Edits to a minibinder against erythronolide synthase

The target is a sequence from erythronolide synthase, modules 5 and 6, of the Mycobacterium ulcerans group, and may represent a single domain. Its binding site spans helices and adjoining loops, and faces a helical minibinder of 87 residues.

Target sequence: MMGAGLSNIDSGELDERQLADWLIGKVGLYLNMSPGSVDVDLPLPECGIDSAMSLSLCADLQREHGIEADATIVWDYPTIRAMAAHLMSGEF

Starting binder: PLETARELLRILERPDLTREEFRETTKKHLAILFEMRKEAMPGRAAEIEAVKDARIEQFAEEIAQNRNAETVEAARNLVRLLIRRLQ

A model of the two together, with the target as the first chain:
Amino acid sequence: MMGAGLSNIDSGELDERQLADWLIGKVGLYLNMSPGSVDVDLPLPECGIDSAMSLSLCADLQREHGIEADATIVWDYPTIRAMAAHLMSGEF
Amino acid sequence: PLETARELLRILERPDLTREEFRETTKKHLAILFEMRKEAMPGRAAEIEAVKDARIEQFAEEIAQNRNAETVEAARNLVRLLIRRLQ
Repeated sequence: MMGAGLSNIDSGELDERQLADWLIGKVGLYLNMSPGSVDVDLPLPECGIDSAMSLSLCADLQREHGIEADATIVWDYPTIRAMAAHLMSGEF
Repeated sequence: PLETARELLRILERPDLTREEFRETTKKHLAILFEMRKEAMPGRAAEIEAVKDARIEQFAEEIAQNRNAETVEAARNLVRLLIRRLQ
């Protein structure tokens, strides 16, 4: 596996790392935390994400990435790492 | 479930939507989602059912406490998505 191109962000292609970075930014925004303080392996409810923030996250995924997640995603994939991996799989 | 989801959207689109209506609409929306999860994951249906009521109540209460224009618009968009999936 070769190294992924660092410059592919703008082509409209989204990969798992880019989605995880976007999720880190959103969680930081919702919680008023620096992105460096967001733990990608800590369950989002334990980070302080409540149901309103979870709803906003799902809506932002749809608006900004066309990703059709429903409000239950936080319970099934409760960390940023798990959520990004699931969403980028696109299917089961 | 399609007819229910359409009614939920009509309620969410009312300009006089109350906090109590937002809570109840959210509970019905989640009830549909939980049934869909049980159908998608039949081996986990008992686990999903065991936590359903508590999760629905907590989510709806948190949503009602944080009702604002952004939260309501997010709810509308997600019910629109649900309607699209059920059609």

The site combines the target's nonpolar A52, L55, A71 and W75 with polar S51 and T72 and acidic D50, E68, D70 and D76. All structures here are computed, so every effect on binding is a prediction rather than a measurement. Each design is made from, and compared with, the template, meaning the best design so far.

Design 1. Do R37N, R55W and L81K together make the binder–target association less stable? Binder R37 touches target T72 and forms a salt bridge with D76, while binder R55 and L81 meet target W75 and E68, respectively. Prediction: Yes, association becomes far less stable, and the starting binder remains the template. No reliable pose emerges. Losing the salt bridge may matter, but the three edits cannot be judged separately.

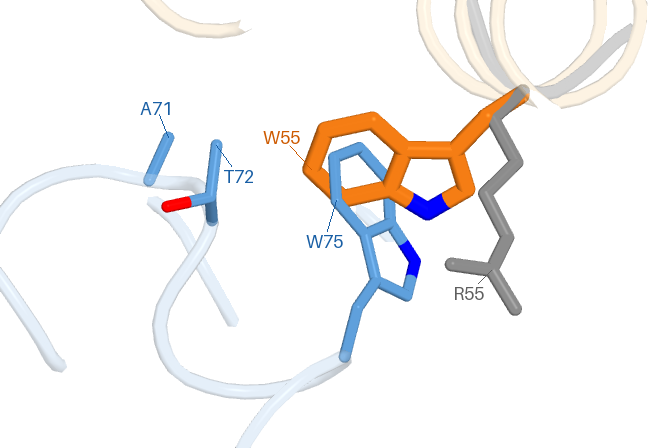
R55W laid onto the template's pose near target A71, T72 and W75, with the old side chain gray, the new one orange and target residues blue. The close-ups each come from a single predicted structure, whose polar contacts are dashed; the description keeps to bonds found in a majority of the models.

Design 2. Does the L30P variant enhance binding to the target? Binder L30, in helix 2, only grazes target A71 and W75. Prediction: No, it greatly reduces binding, and the edit is dropped. The binder cannot be placed with confidence. Proline lacks the backbone NH that a helix needs, so it may distort helix 2.

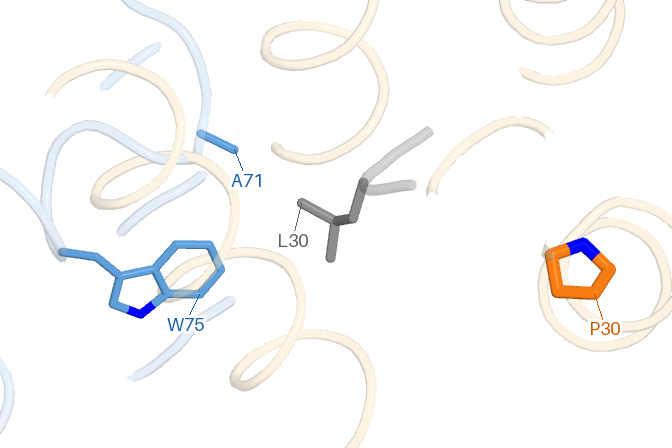
L30P laid onto the template's pose beside target A71 and W75.

Design 3. What would you expect I63R to do to binding strength? Binder I63, in helix 3, rests against target S51, A52 and L55. Prediction: Probably weaken it greatly, so the template stays. There is no dependable pose to inspect, but a long, charged side chain plausibly suits this mostly nonpolar patch poorly.

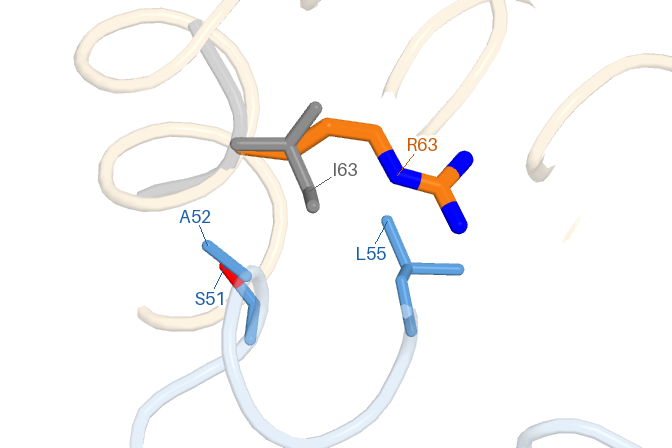
I63R with target S51, A52 and L55.

Design 4. Do I63F and L78Q make the association less stable? Binder I63 contacts target S51, A52 and L55, and binder L78, in helix 4, lies against target L55 and C58. Prediction: Yes, it becomes less stable, and neither edit is kept. The pose is too uncertain to show whether the bulkier ring or the polar amide is responsible.

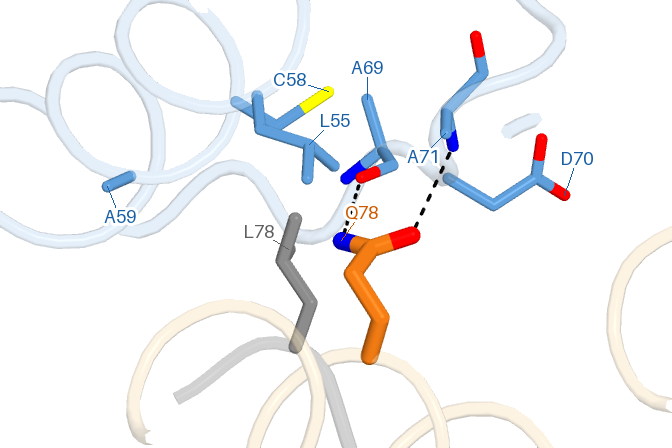
L78Q among target L55, C58, A69, D70 and A71.

Design 5. Does combining L30F with I63F enhance binding? Binder L30 sits at the fringe of target A71 and W75, while binder I63 covers target S51, A52 and L55. Prediction: No, binding falls sharply, and the template is unchanged. The aromatic rings may crowd the interface, though no trustworthy pose is available to support this.

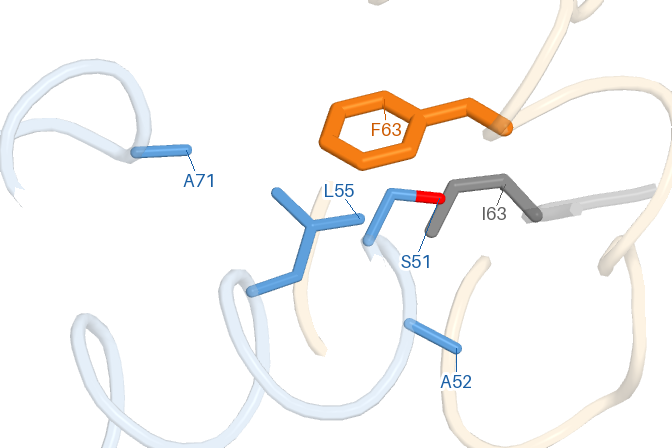
I63F near target S51, A52, L55 and A71.

Design 6. What, if anything, should F59T, I63F and A75V do to binding? Binder F59, in helix 3, touches target S51, L55, A71 and W75. Binder I63 meets target S51, A52 and L55, and binder A75, in helix 4, just reaches that same leucine. Prediction: Probably weaken it greatly, so all three are discarded. No convincing pose forms, leaving each edit's contribution unknown.

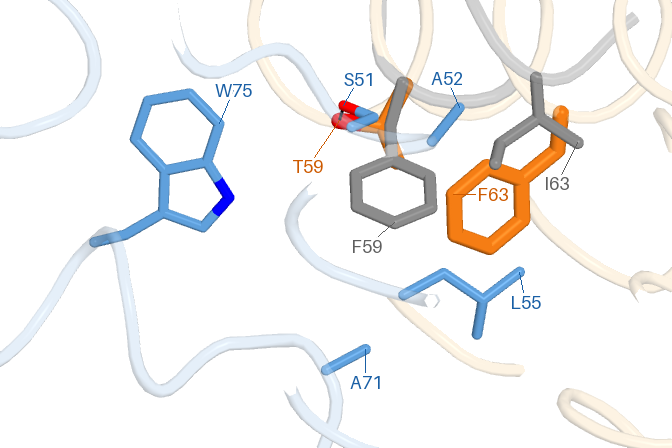
F59T and I63F with target S51, A52, L55, A71 and W75.

Design 7. Does E62M destabilize the association? Binder E62, in helix 3, lies against target S51 and hydrogen-bonds to its side chain and backbone. Prediction: Yes, association becomes much less stable, and E62 stays. The new pose is uncertain. Methionine cannot reproduce the carboxylate's hydrogen bonds, which suggests that they help anchor the binder.

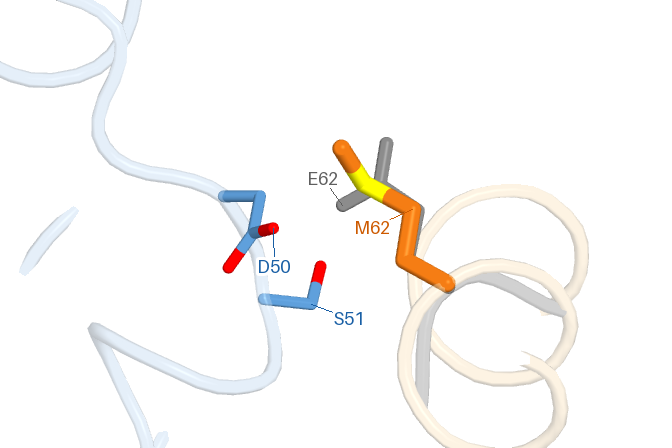
E62M laid onto the template's pose beside target D50 and S51.

Design 8. Does the variant with T71L, A75I and L78Q enhance binding? Along helix 4, binder T71 skims target A52 and L55, binder A75 skims target L55, and binder L78 presses on target L55 and C58. Prediction: Yes, it greatly enhances binding and becomes the template. Binder L71 now meets target A52, and binder I75 meets target L55. Binder Q78 hydrogen-bonds to the backbone of target A69 and A71 and lies against D70 and A71. Elsewhere, binder L30, M41 and L81 gain contact with target W75, D76 and D70, respectively, while binder I63 and N66 lose target A52. Glutamine's amide seems suited to the loop backbone, but L78Q also appears in design 4, so any benefit may depend on the accompanying edits.

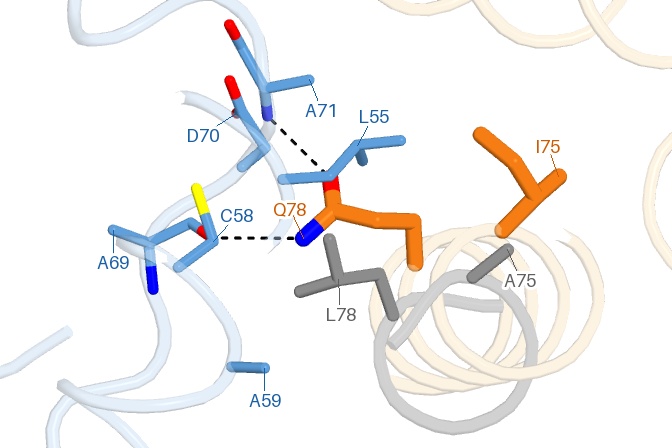
L78Q and A75I with target L55, C58, A69, D70 and A71.

Design 9. How would you expect F59A to affect binding? In the starting pose, the ring of binder F59 spans target S51, L55, A71 and W75. Prediction: Probably strengthen it, and this design becomes the template. Binder A59 only brushes target S51, while binder N66 regains target A52. The local contacts do not explain the gain, though removing bulk may let the helix settle more comfortably.

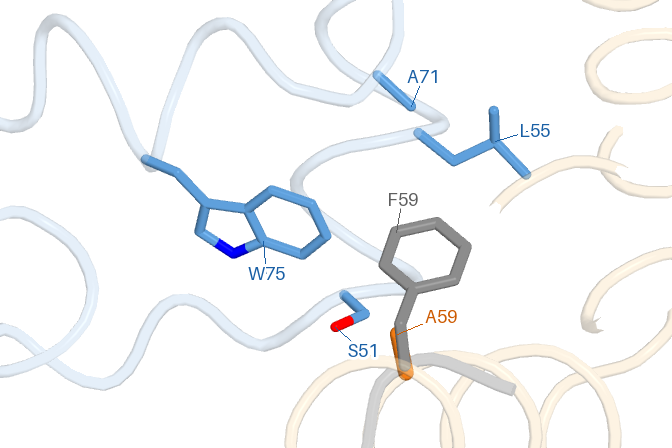
F59A with target S51, L55, A71 and W75.

Design 10. Does L71T make the association less stable? In this template, binder L71 touches target A52 and L55. Prediction: Yes, it becomes less stable, so L71 stays. Threonine makes only glancing contact with target L55. The longer, nonpolar leucine probably covers this hydrophobic patch better.

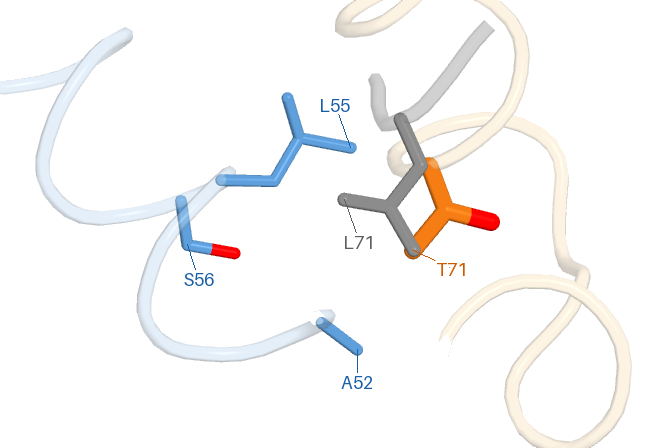
L71T beside target A52, L55 and S56.

Design 11. Does the A59T variant enhance binding? Binder A59 has only faint contact with target S51. Prediction: No, it reduces binding, and alanine is retained. Threonine reaches target S51 and W75, yet the added contact does not help. As with phenylalanine, the likely difficulty is that this position has little room.

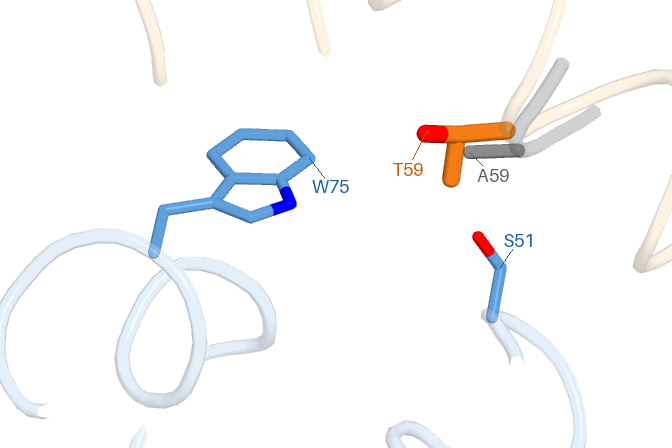
A59T with target S51 and W75.

Design 12. What would you expect from A46P and I63F together? Both sit in helix 3, where binder A46 has no lasting target contact and binder I63 touches target S51 and L55. Prediction: Probably no real change in binding, so the template stands. The binder adopts a different pose, with its F63 against target L55 and S56 and its P46 still without steady contact. The shift may accommodate the ring, but neither edit is tested alone.

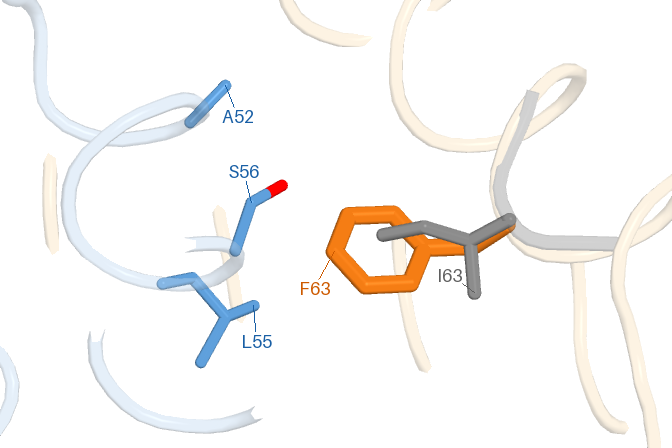
I63F near target A52, L55 and S56, with the old binder laid onto the new pose.

Design 13. Does Q78A make the association less stable? Binder Q78 hydrogen-bonds to the backbone of target A69 and A71 and touches L55, D70 and A71. Prediction: Yes, far less stable, and Q78 is kept. Alanine holds no steady contact. Binder A74 also loses target L55, and binder R85 loses a hydrogen bond to the backbone of target E68. This single edit suggests that glutamine fastens helix 4 to the target's loop.

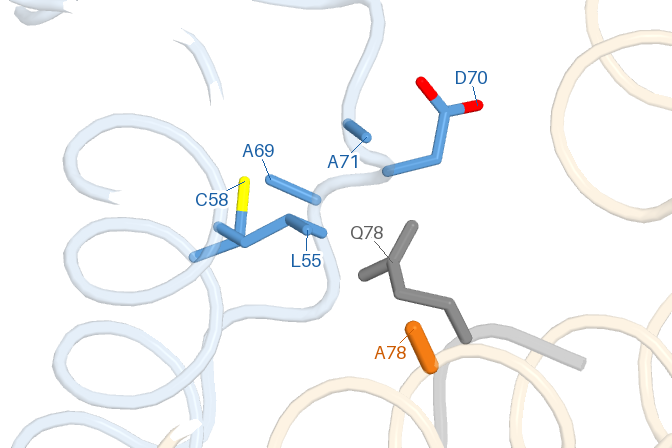
Q78A with target L55, C58, A69, D70 and A71.

Design 14. Does the N66D variant enhance binding? Binder N66, in helix 3, rests on target A52. Prediction: No, binding is essentially unaltered, and the edit is not carried forward. Aspartate makes no persistent contact, and binder L71 loses target L55. The asparagine's contact therefore appears to contribute little.

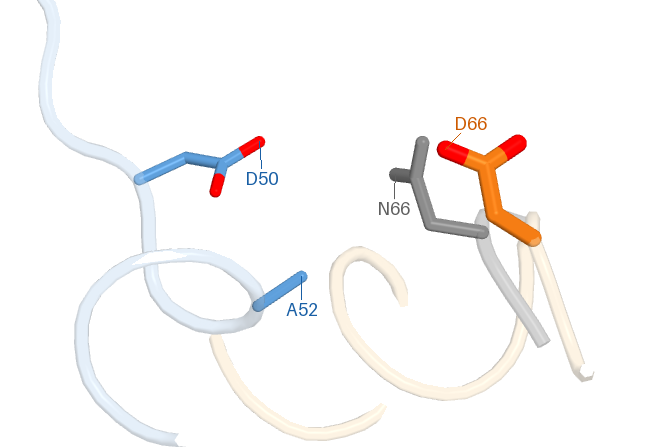
N66D near target D50 and A52.

Design 15. What might T4I and I75A do to binding strength? Binder T4, in helix 1, has no steady target contact, while binder I75 leans on target L55. Prediction: Probably strengthen it, and both edits enter the template. Binder I4 makes no lasting contact, binder A75 scarcely reaches target L55, and binder I63 regains target A52. Alanine may relieve crowding, or isoleucine may favor the binder's own fold. This pairing cannot distinguish the two.

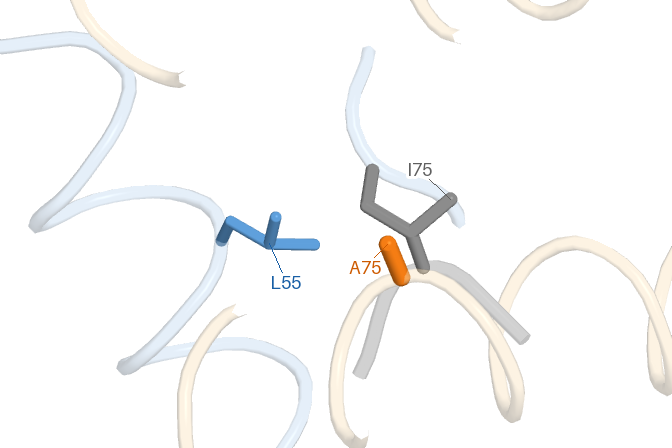
I75A beside target L55.

Design 16. Do L30W, R37N and A59L destabilize the association? Binder L30 and A59 both now touch target W75, while binder R37 meets target T72 and pairs with D76. Prediction: Yes, association becomes far less stable, and the template stays. Binder W30 contacts target A71, T72 and W75, whereas binder N37 hardly reaches target T72 and D76. Binder L59 touches target S51 and W75, with its backbone hydrogen-bonded to that serine, and binder Q78 gains target L55. However, binder F34 loses target W75, binder R44 loses its salt bridge to target D76, and binder E62 no longer nestles against target S51. Crowding and lost charge pairing may both contribute.

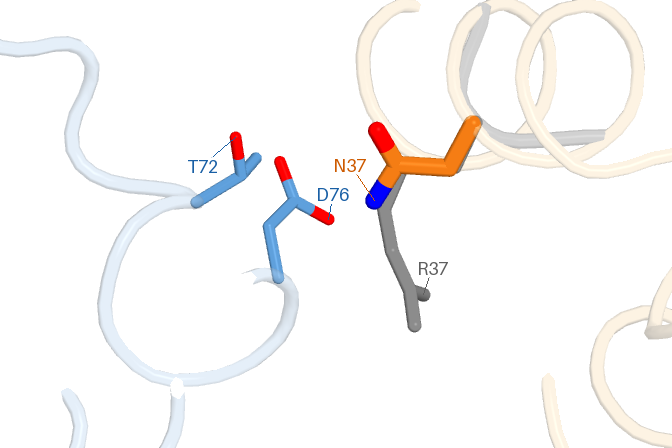
R37N near target T72 and D76, with the old binder laid onto the new pose.

Design 17. Does combining I63G with A74I enhance binding? Binder I63 touches target S51, A52 and L55, and binder A74, in helix 4, also meets target L55. Prediction: No, it greatly reduces binding, and neither edit is kept. Glycine has no steady contact, while binder I74 touches the target's L55 and A59. Glycine may uncover the nonpolar patch and loosen helix 3, although added bulk at position 74 could also matter.

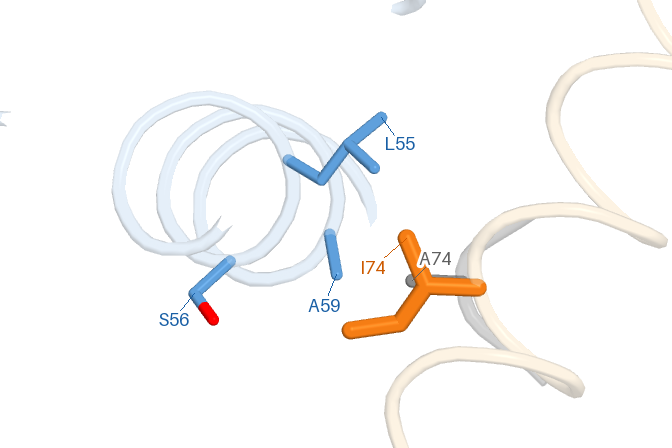
A74I with target L55, S56 and A59.

Design 15 is the best overall and is predicted to bind far better than the starting binder. It carries T4I, F59A, T71L and L78Q, with position 75 back at alanine, and its interface is modelled with confidence.

Final binder: PLEIARELLRILERPDLTREEFRETTKKHLAILFEMRKEAMPGRAAEIEAVKDARIEQAAEEIAQNRNAELVEAARNQVRLLIRRLQ

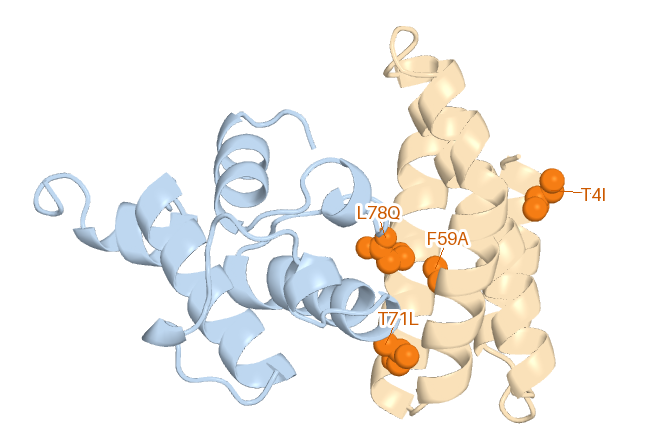
The whole final complex, with the target pale blue, the binder pale orange and side chains that differ from the start as orange spheres.

For this target, the predictions favor polar anchors on either side of a nonpolar patch. Binder position 62 calls for glutamate to hydrogen-bond with target S51, and position 78 for glutamine to engage the backbone of target A69 and A71. Aliphatic side chains, binder I63 and L71, cover target A52 and L55, while a small alanine is preferred at binder position 59.

The favored model also places binder L30, F34 and R55 around target W75, and keeps alanines at binder positions 74 and 75. Binder R37 and R44 pair with target D76, and binder R84 and R85 with target E68 and D70, respectively, though no design isolates these salt bridges.

The predictions argue against proline at binder position 30, extra bulk at 59, arginine at 63, threonine at 71, and removing the hydrogen-bonding groups at 62 or 78. They favor side chains that fit the available space, even when larger ones would touch more of the target.